# Tuning a helical minibinder against a Ruminococcus Sel1 repeat protein

The target, a Sel1 repeat family protein from Ruminococcus, or possibly one domain of it: MNDDYNDDYDFEDEFDFDEEEIDLPEDVIYLNEGADAYNAKDYEKAISLYEKSANLGNVTALSNLGYCYYYGRSIPVDKEKAKSYWEEAAIFGDIPAVYKLGDMYRNGDLPKRIEYSHKLYRRAFEMALNDLDNYYVAPDAMLRMMKYYPDELEEYGDKLAISLKCIQGIKKRIAEGDPYSQKVLQDAKDCLLKLIDD

The starting binder, 76 residues long: MSAEEFVELILSLSDEELEELYEELAAMSDEEFAERMAAVSEALKDKRLPSEEFRKLWKVKYRMFDILDEIRARRR

The two are predicted to dock like this:
């Protein structure tokens, strides 16, 4: 299982919020400036801007702060703080926060609660199916269900069709030049091969 | 009720009134429930939505996912 590589892709996709429309709220402006600083590897500035955005109520900024503390960007790794940020983001529907919490309860970052991780993965999956146009986020959530609970996909439709929707989203990221999506595509293909085995 | 009317209803309701709405949502047909969730999902795509309204709509949508989970559990 390639959990390490999935974390890298989640990280990149979470910070790639691109706004092309005008009249953005102040919290979204701070979020976008934080993402720009993050992409320039100015992590101290990124965290400061994300904090301003989060203080104005921006949920994606909470999620991005979770990533900063989880990976220790210009700060020591602090998984308890990452958990706290992601718990807050998750209750307001941030898909990455939901599946990252699921990861933490499964991989030993927190005391293991596999049953709860399962519930979180199902929620992130349901949210992703309701947000397929968000292809920098939805495929990563879908992959957790495809990997760990492939038999449950049938509750939502044809499991091969679901796997193709995930792959289509990943291919859109590759077409836009995302450097991490080749590994995500391979993970999705591996999951598809296992589904063929009935 | 139109998708826009339902969204405005949500934004006008207190937390106590929202609990009554959840009971009504839980009693809806699958088709009507799906239309209500789609209306909320479409409203959440508006990037100019103030953060307070965004959070309220997501709180409702998250509760609607809980309702769906309960329905699916009873049908299994």
């Amino acid at each position: 299982m390639n959990d390490d590589y999935n974390d890298d892709y989640d990280f990149e996709d979470e910070f790639d919020f691109d706004e092309e429309e005008i009249d953005l709220p102040e919290d979204v402006i701070y979020l976008n400036e934080g993402a720009d600083a993050y992409n320039a590897k100015d992590y101290e500035k990124a965290i400061s801007l994300y904090e301003k955005s989060a203080n104005l109520g921006n949920v994606t900024a909470l999620s991005n702060l979770g990533y900063c503390y989880y990976y220790g960007r210009s700060i020591p790794v602090d998984k308890e703080k990452a958990k706290s940020y992601w718990e807050e983001a998750a209750i307001f529907g941030d898909i990455p926060a939901v599946y990252k919490l699921g990861d933490m309860y499964r991989n030993g970052d927190l005391p293991k609660r596999i049953e709860y991780s399962h519930k979180l993965y199902r929620r992130a999956f349901e949210m992703a199916l309701n947000d397929l146009d968000n292809y920098y986020v939805a495929p990563d959530a879908m992959l957790r269900m495809m990997k760990y609970y492939p038999d449950e996909l049938e509750e939502y439709g044809d499991k091969l069709a679901i796997s193709l929707k995930c792959i289509q989203g990943i291919k859109k990221r590759i077409a836009e030049g995302d450097p991490y999506s080749q590994k995500v595509l391979q993970d999705a293909k591996d999951c598809l091969l296992k589904l063929i085995d009935d | 009720m139109s998708a826009e009317e339902f969204v405005e209803l949500i934004l006008s309701l207190s937390d106590e009134e929202l609990e009554e709405l959840y009971e009504e949502l839980a009693a809806m047909s699958d088709e009507e429930f799906a239309e209500r969730m789609a209306a909320v999902s479409e409203a959440l795509k508006d990037k100019r939505l103030p953060s307070e309204e965004f959070r309220k709509l997501w709180k409702v949508k998250y509760r609607m996912f809980d309702i769906l989970d309960e329905i699916r559990a009873r049908r299994r």

In the starting model, the binder laid its fourth helix across two kinds of surface. The first was largely nonpolar, formed by target Gly57, Val59, Phe92, Gly93 and Met127. The second mixed positive and negative charges, with target Arg122 and Arg123 near Glu126 and Glu155.

All structures and binding effects here came from computed models of the complex, not from measurements. Each design was built from the best one so far, called the baseline, and every change was made in the binder.

## 1. Tyr62Phe, Phe65Leu and Asp66Ser

Relative to the baseline, Tyr62Phe, Phe65Leu and Asp66Ser greatly weakened the predicted association with the target. All three original residues met target Arg123 from helix 4: Tyr62 hydrogen-bonded to it, Phe65 lay against it and Asp66 formed a salt bridge. The variant could not be placed reliably on the target, perhaps because that arginine lost a hydroxyl, a ring and a countercharge at once.

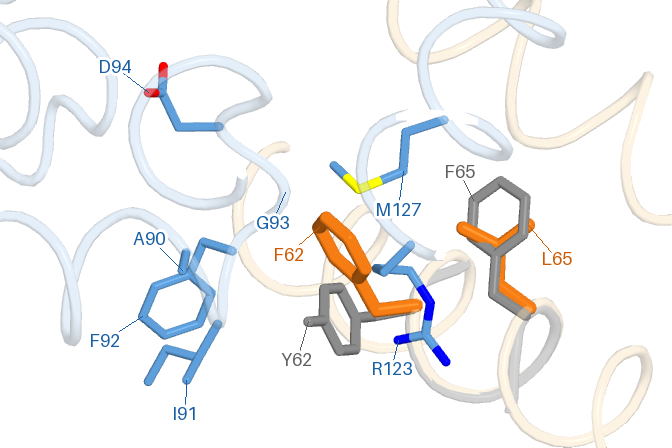
Tyr62Phe and Phe65Leu overlaid on the baseline pose, with old side chains in gray, new ones in orange and target residues, including Ile91, Arg123 and Met127, in blue. Throughout, dashed lines are the polar contacts of just the one model drawn; only those that persist from model to model count as bonds in the text.

## 2. Trp58Ile

The modelled interaction of the Trp58Ile variant lost much of its strength against the baseline. Trp58, on helix 4, had covered target Phe92, Gly93 and Met127, and no convincing complex emerged without it. Glycine leaves room for a broad, flat ring to approach the backbone, and a short, branched isoleucine probably could not fill that space.

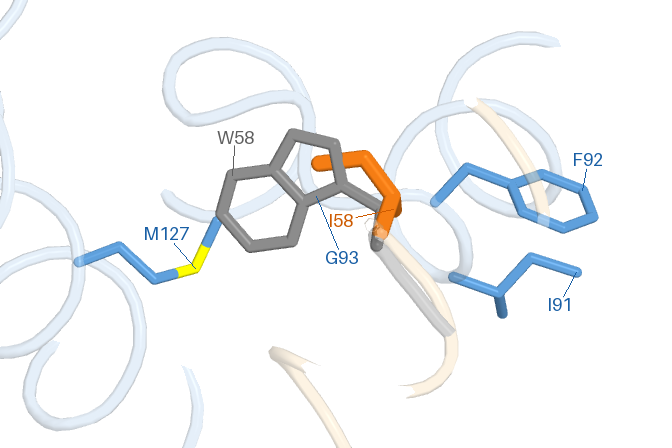
Trp58Ile on the baseline pose, beside target Phe92, Gly93 and Met127.

## 3. Ser41Arg, Tyr62Met and Phe65Leu

Once Ser41Arg, Tyr62Met and Phe65Leu were introduced, the design was predicted to bind far more weakly. Ser41, on helix 3, had hydrogen-bonded to target Asn130, while both rings rested against target Arg123. Methionine and leucine lack the flat faces that suit arginine, which may have mattered, although an uncertain pose and three simultaneous changes left the cause open.

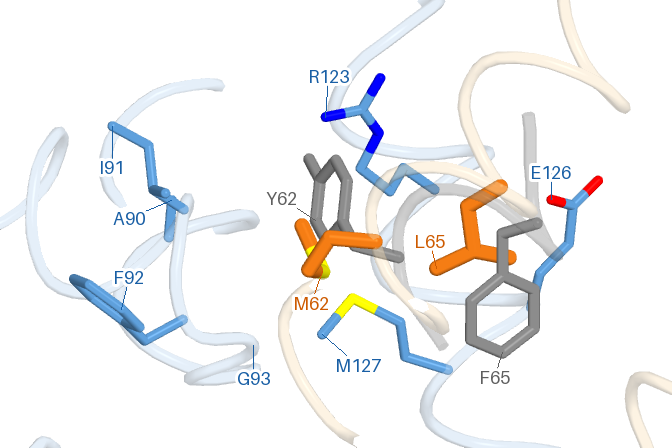
Tyr62Met and Phe65Leu near target Arg123, Glu126 and Met127.

## 4. Met37Asp and Arg55Ser

In the prediction, Met37Asp and Arg55Ser made the binder much less sticky toward the target. Met37, on helix 3, only grazed target Asn130, but Arg55, on helix 4, hydrogen-bonded to the backbone of target Gly57 and leaned on Phe92. The variant had no clear binding position. Serine was probably too short to replace arginine, and the new aspartate may also have unsettled the binder's own packing.

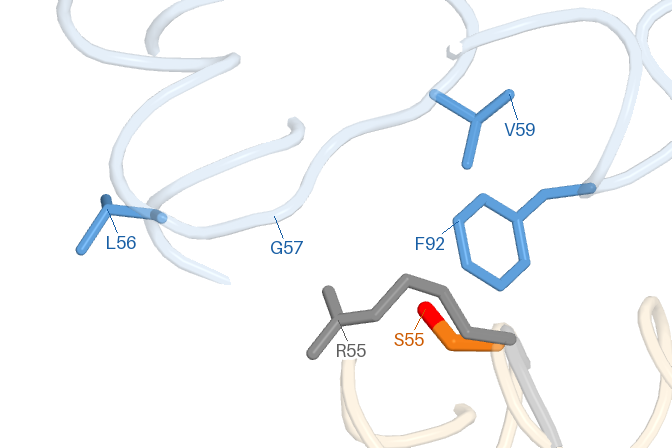
Arg55Ser on the baseline pose, with target Gly57, Val59 and Phe92.

## 5. Met37Leu and Tyr62Phe

Compared with the baseline, Met37Leu and Tyr62Phe weakened the computed association. Both were conservative swaps, yet the pose became unreliable. Since Met37 hardly reached the target, the likelier cause was the missing Tyr62 hydroxyl and its hydrogen bond to target Arg123. The drop was smaller than in design 1, which also altered positions 65 and 66.

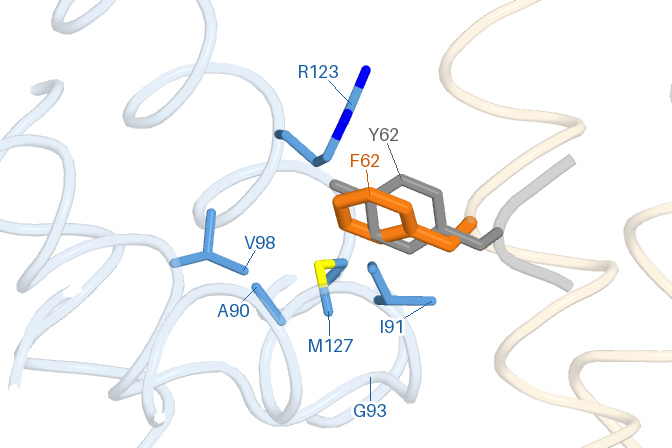
Tyr62Phe among target Ala90, Ile91 and Arg123.

## 6. Asp69Asn

The predicted interaction of the Asp69Asn variant fell far below the baseline's in strength. Asp69, on helix 4, formed a salt bridge with target Arg123 while sitting near the like-charged Glu126. Asparagine keeps roughly the same shape without the charge, and it gave no dependable complex. The attraction was apparently worth more than any relief from repulsion.

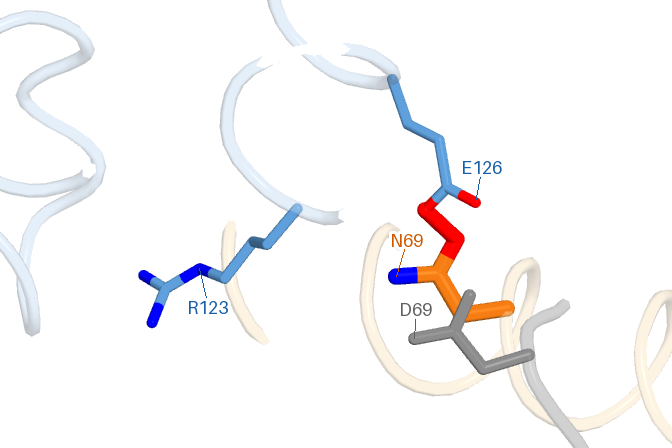
Asp69Asn beside target Arg123 and Glu126.

## 7. Ser41Phe and Lys47Arg

With Ser41Phe and Lys47Arg in place, the design became a much weaker binder in the model. Lys47, in a loop, only brushed target Asp18, Pro25 and Val28, and arginine preserved its charge. Phenylalanine could not make Ser41's hydrogen bond to target Asn130 and may have crowded that edge, but the pose was too uncertain to tell.

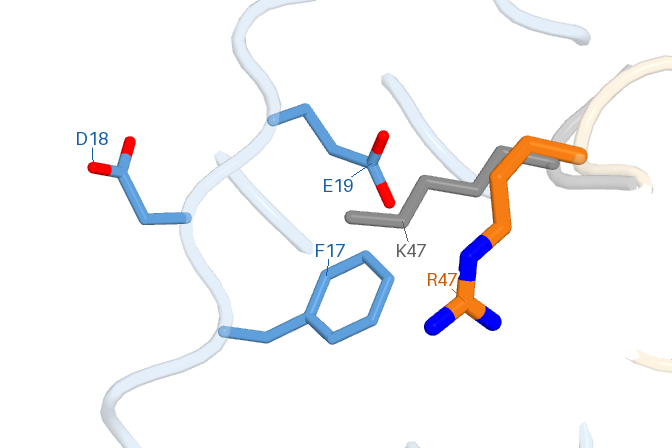
Lys47Arg on the baseline pose, near target Phe17, Asp18 and Glu19.

## 8. Tyr62Gln

Tyr62Gln left the binder far less sticky in the prediction, with no settled position on the target. Glutamine can form hydrogen bonds, but it cannot offer target Arg123 an aromatic face. Read alongside design 5, this suggested that position 62 benefited from both ring and hydroxyl.

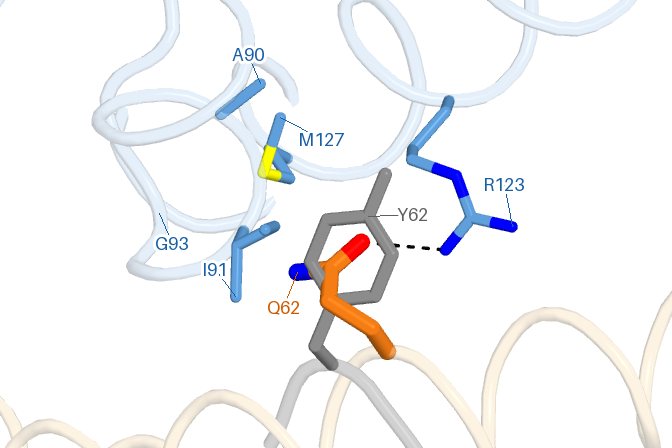
Tyr62Gln with target Ala90, Ile91, Arg123 and Met127.

## 9. Arg48Glu, Arg72Ala and Arg76Leu

Relative to the baseline, Arg48Glu, Arg72Ala and Arg76Leu sharply weakened the modelled association. Near the binder's C-terminus, Arg72 had paired with target Glu126 and Arg76 with target Glu155, while loop residue Arg48 skimmed target Asp23 and Pro25. Removing those salt bridges and adding an acid near an acidic stretch of the target may explain why no credible pose remained.

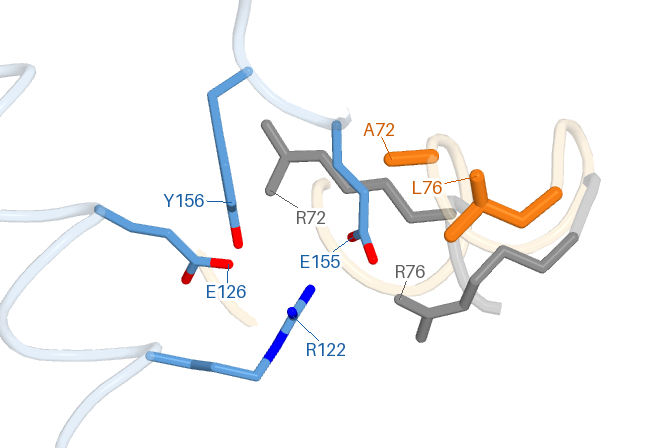
Arg72Ala and Arg76Leu on the baseline pose, with target Arg122, Glu126, Glu155 and Tyr156.

## 10. Arg55Ile

The Arg55Ile variant's computed interaction lost a great deal of strength, and its placement was doubtful. Isoleucine might seem suited to target Phe92, but its side chain cannot donate a hydrogen bond to the Gly57 backbone. As with serine in design 4, the missing feature seemed to be a long chain with a polar tip.

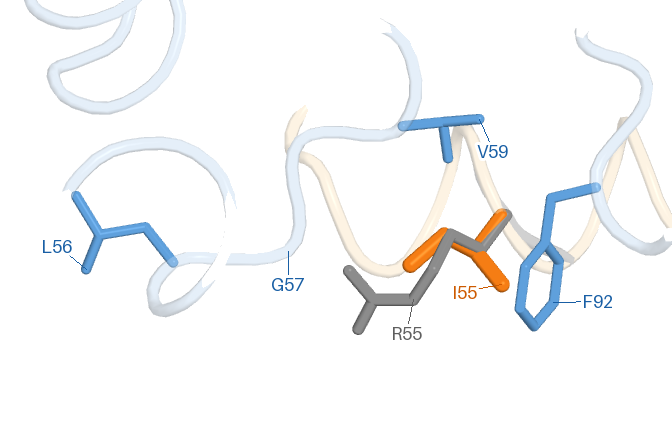
Arg55Ile on the baseline pose, facing target Gly57, Val59 and Phe92.

## 11. Lys47Tyr and Arg55Lys

Once Lys47Tyr and Arg55Lys were introduced, the design became a far tighter predicted binder and replaced the starting sequence as the baseline. Lys55 kept the hydrogen bond to the backbone of target Gly57 and lay against Val59 as well as Phe92. Tyr47 made no consistent contact, so lysine was the more visible contributor, though neither change was tested alone.

The binder also shifted. Its Lys59 gained contact with target Ile91 and its Asp69 with target Lys119, while Arg72 moved near the like-charged target Arg122. Binder Ser41, Ser51 and Phe54 let go of target Asn130, Gly57 and Val59, respectively. The gain may have come from this reseating as a whole.

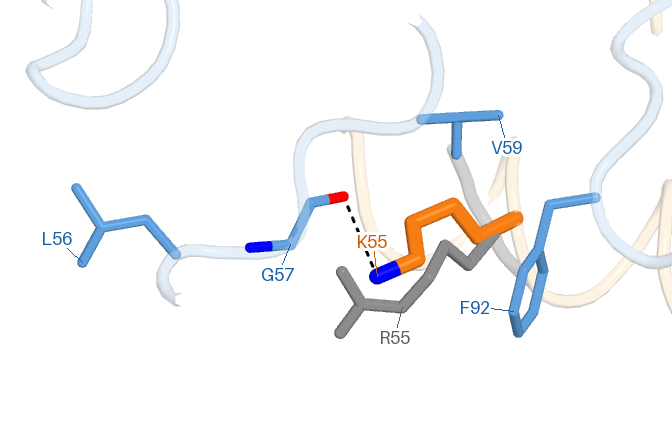
Arg55Lys beside target Leu56, Gly57, Val59 and Phe92.

## 12. Lys59Asp, Tyr62Gln and Arg72Asn

In the model, Lys59Asp, Tyr62Gln and Arg72Asn rendered the binder much less sticky. Along helix 4, Lys59 had rested on target Ile91 and Phe92, and Tyr62 on target Ala90, Ile91 and Arg123. Arg72 had bonded to target Glu126 and Tyr156. The smaller replacements gave no trustworthy pose and probably lost contact at all three places, although Tyr62Gln had already been costly alone.

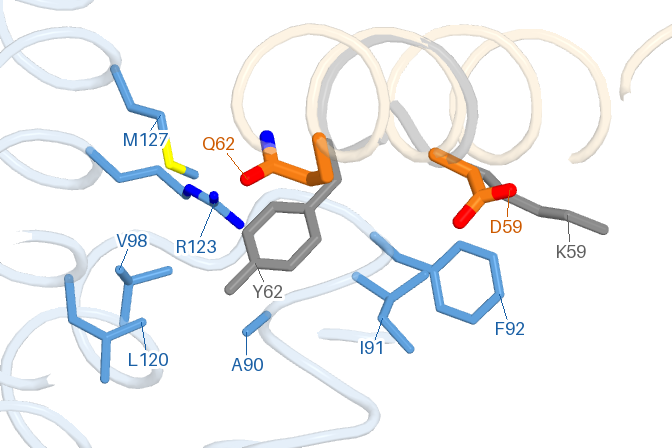
Lys59Asp and Tyr62Gln on the baseline pose, with target Ile91, Phe92 and Arg123.

## 13. Leu68Tyr

Against the baseline, Leu68Tyr greatly weakened the predicted association. Leu68, on helix 4, scarcely reached target Glu126, so lost contacts did not explain the result. The ring may have been too bulky, but there was no reliable complex in which to check.

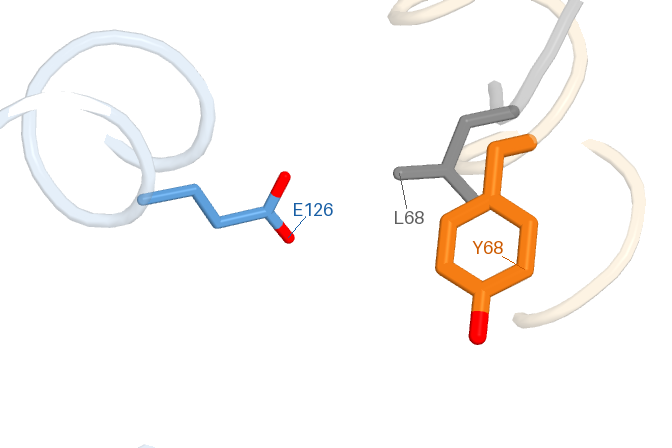
Leu68Tyr next to target Glu126.

## 14. Met37Phe, Phe65Tyr and Leu68Lys

The modelled interaction of the variant carrying Met37Phe, Phe65Tyr and Leu68Lys gained strength, and all three changes joined the baseline. Phe37 had no steady contact with the target, and Tyr65 kept the old ring's packing against target Arg123, Glu126 and Met127.

Lys68 formed a new salt bridge with target Glu126. Binder Arg72 gave up its bonds to Glu126 and Tyr156 and paired with target Glu152 and Glu155, while Asp69 gained a bridge to target Arg122. This wider network of charges was a plausible source of the improvement, though the design did not separate the three changes.

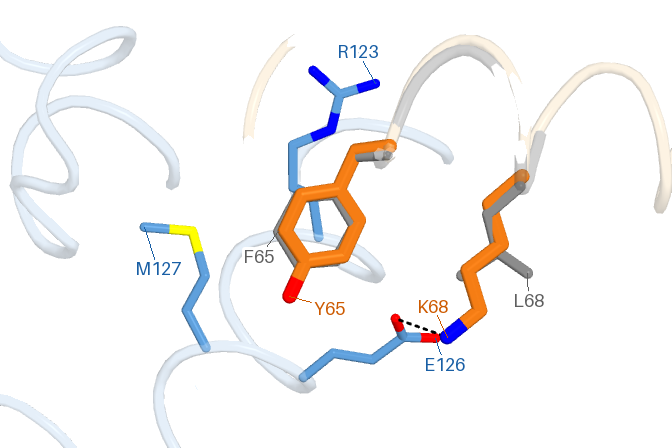
Phe65Tyr and Leu68Lys with target Arg123, Glu126 and Met127.

## 15. Ser51Gln

With Ser51Gln added, the design was predicted to bind more tightly and became the baseline. Ser51, near the start of helix 4, had lacked a steady partner in the shifted pose. The longer glutamine hydrogen-bonded to the backbone of target Leu56 and settled against Gly57. That extra reach apparently outweighed losing the salt bridge between binder Asp69 and target Arg122.

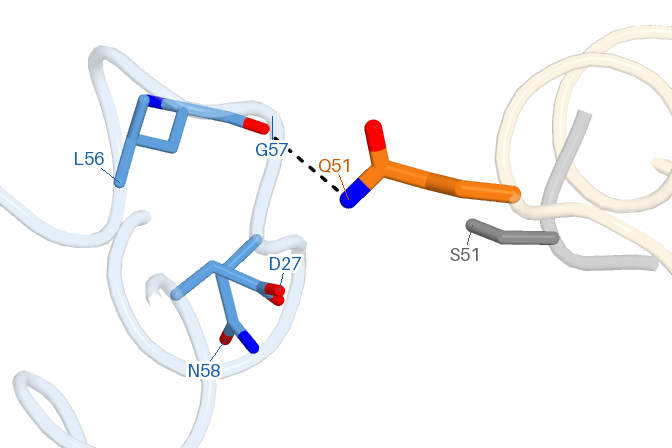
Ser51Gln near target Asp27, Leu56, Gly57 and Asn58.

## 16. Tyr62Met, Tyr65Leu and Lys68Arg

Tyr62Met, Tyr65Leu and Lys68Arg made the binder far less sticky in the prediction and left its position unresolved. Arginine could in principle have kept Lys68's pairing with target Glu126. Suspicion therefore fell on losing both rings around target Arg123, especially as design 3 had put the same replacements there with a similar result.

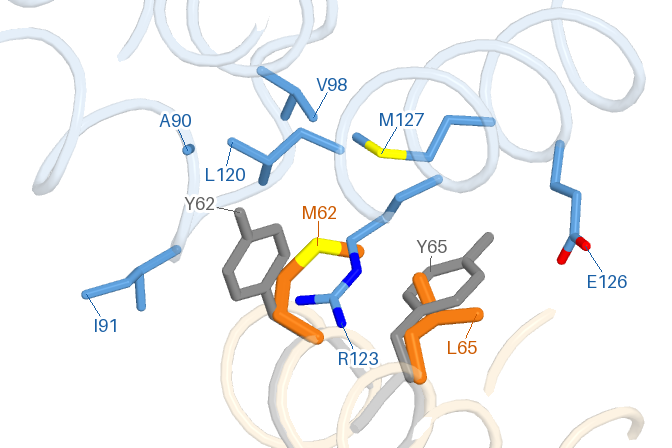
Tyr62Met and Tyr65Leu on the baseline pose, among target Ile91, Arg123, Glu126 and Met127.

## 17. Lys68Ala

Relative to the baseline, Lys68Ala severely weakened the computed association. Alanine could not reach target Glu126, and distant contacts went too: Gln51's hydrogen bond to target Leu56, and the packing of Lys55 and Lys59 on target Val59 and Ile91. This single change isolated the value of Lys68 and suggested that its salt bridge helped seat the whole helix.

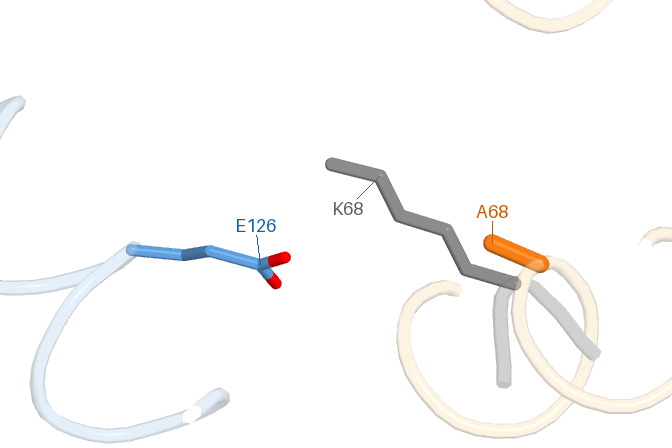
Lys68Ala opposite target Glu126.

## 18. Lys55Tyr

The Lys55Tyr variant lost much of the baseline's predicted interaction strength and had no well-defined pose. Lys55 had lain along target Val59 and Phe92 while bonding to the Gly57 backbone. A rigid ring probably could not do both, consistent with the serine and isoleucine variants in pointing to a long, flexible, positive side chain here.

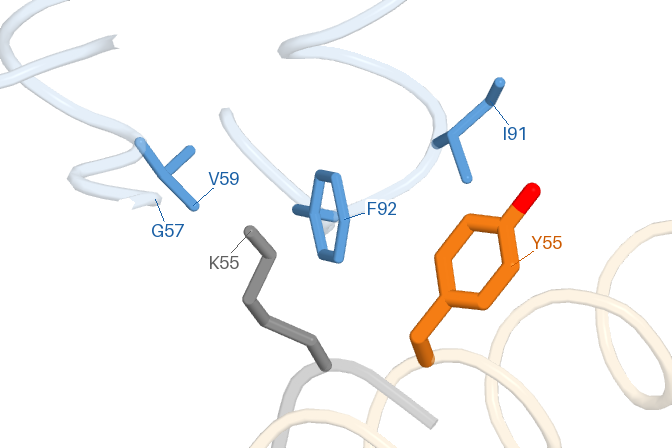
Lys55Tyr with target Gly57, Val59, Ile91 and Phe92.

## What this target wants from a binder

Design 15 was the best overall and was predicted to bind far better than the start. It carried Met37Phe, Lys47Tyr, Ser51Gln, Arg55Lys, Phe65Tyr and Leu68Lys.

Its sequence: MSAEEFVELILSLSDEELEELYEELAAMSDEEFAERFAAVSEALKDYRLPQEEFKKLWKVKYRMYDIKDEIRARRR

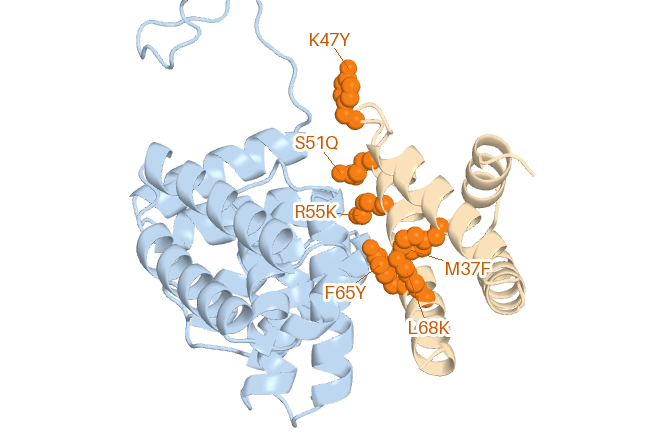
The final complex, with the target in pale blue, the binder in pale orange and side chains that differ from the start as orange spheres.

The predictions favored an interface carried by helix 4. At its beginning, they preferred side chains long enough to hydrogen-bond to the target's backbone: glutamine at 51 for target Leu56 and lysine at 55 for target Gly57. In the middle, they favored broad packing surfaces, with Trp58 over target Phe92, Gly93 and Met127, Lys59 along target Ile91, and tyrosine at 62 and an aromatic ring at 65 around target Arg123.

Toward the helix's end, the models rewarded matched charges. Binder Asp66 and Asp69 met target Arg123, Lys68 met target Glu126, and Arg72 met target Glu152 and Glu155. Single changes supported the choices at 51, 55, 58, 62, 68 and 69, while the rest relied on contacts and combined changes.

The predictions argued against trading the central rings for aliphatic or amide side chains, neutralizing salt-bridge partners, or putting short or aromatic residues at 55 and 68.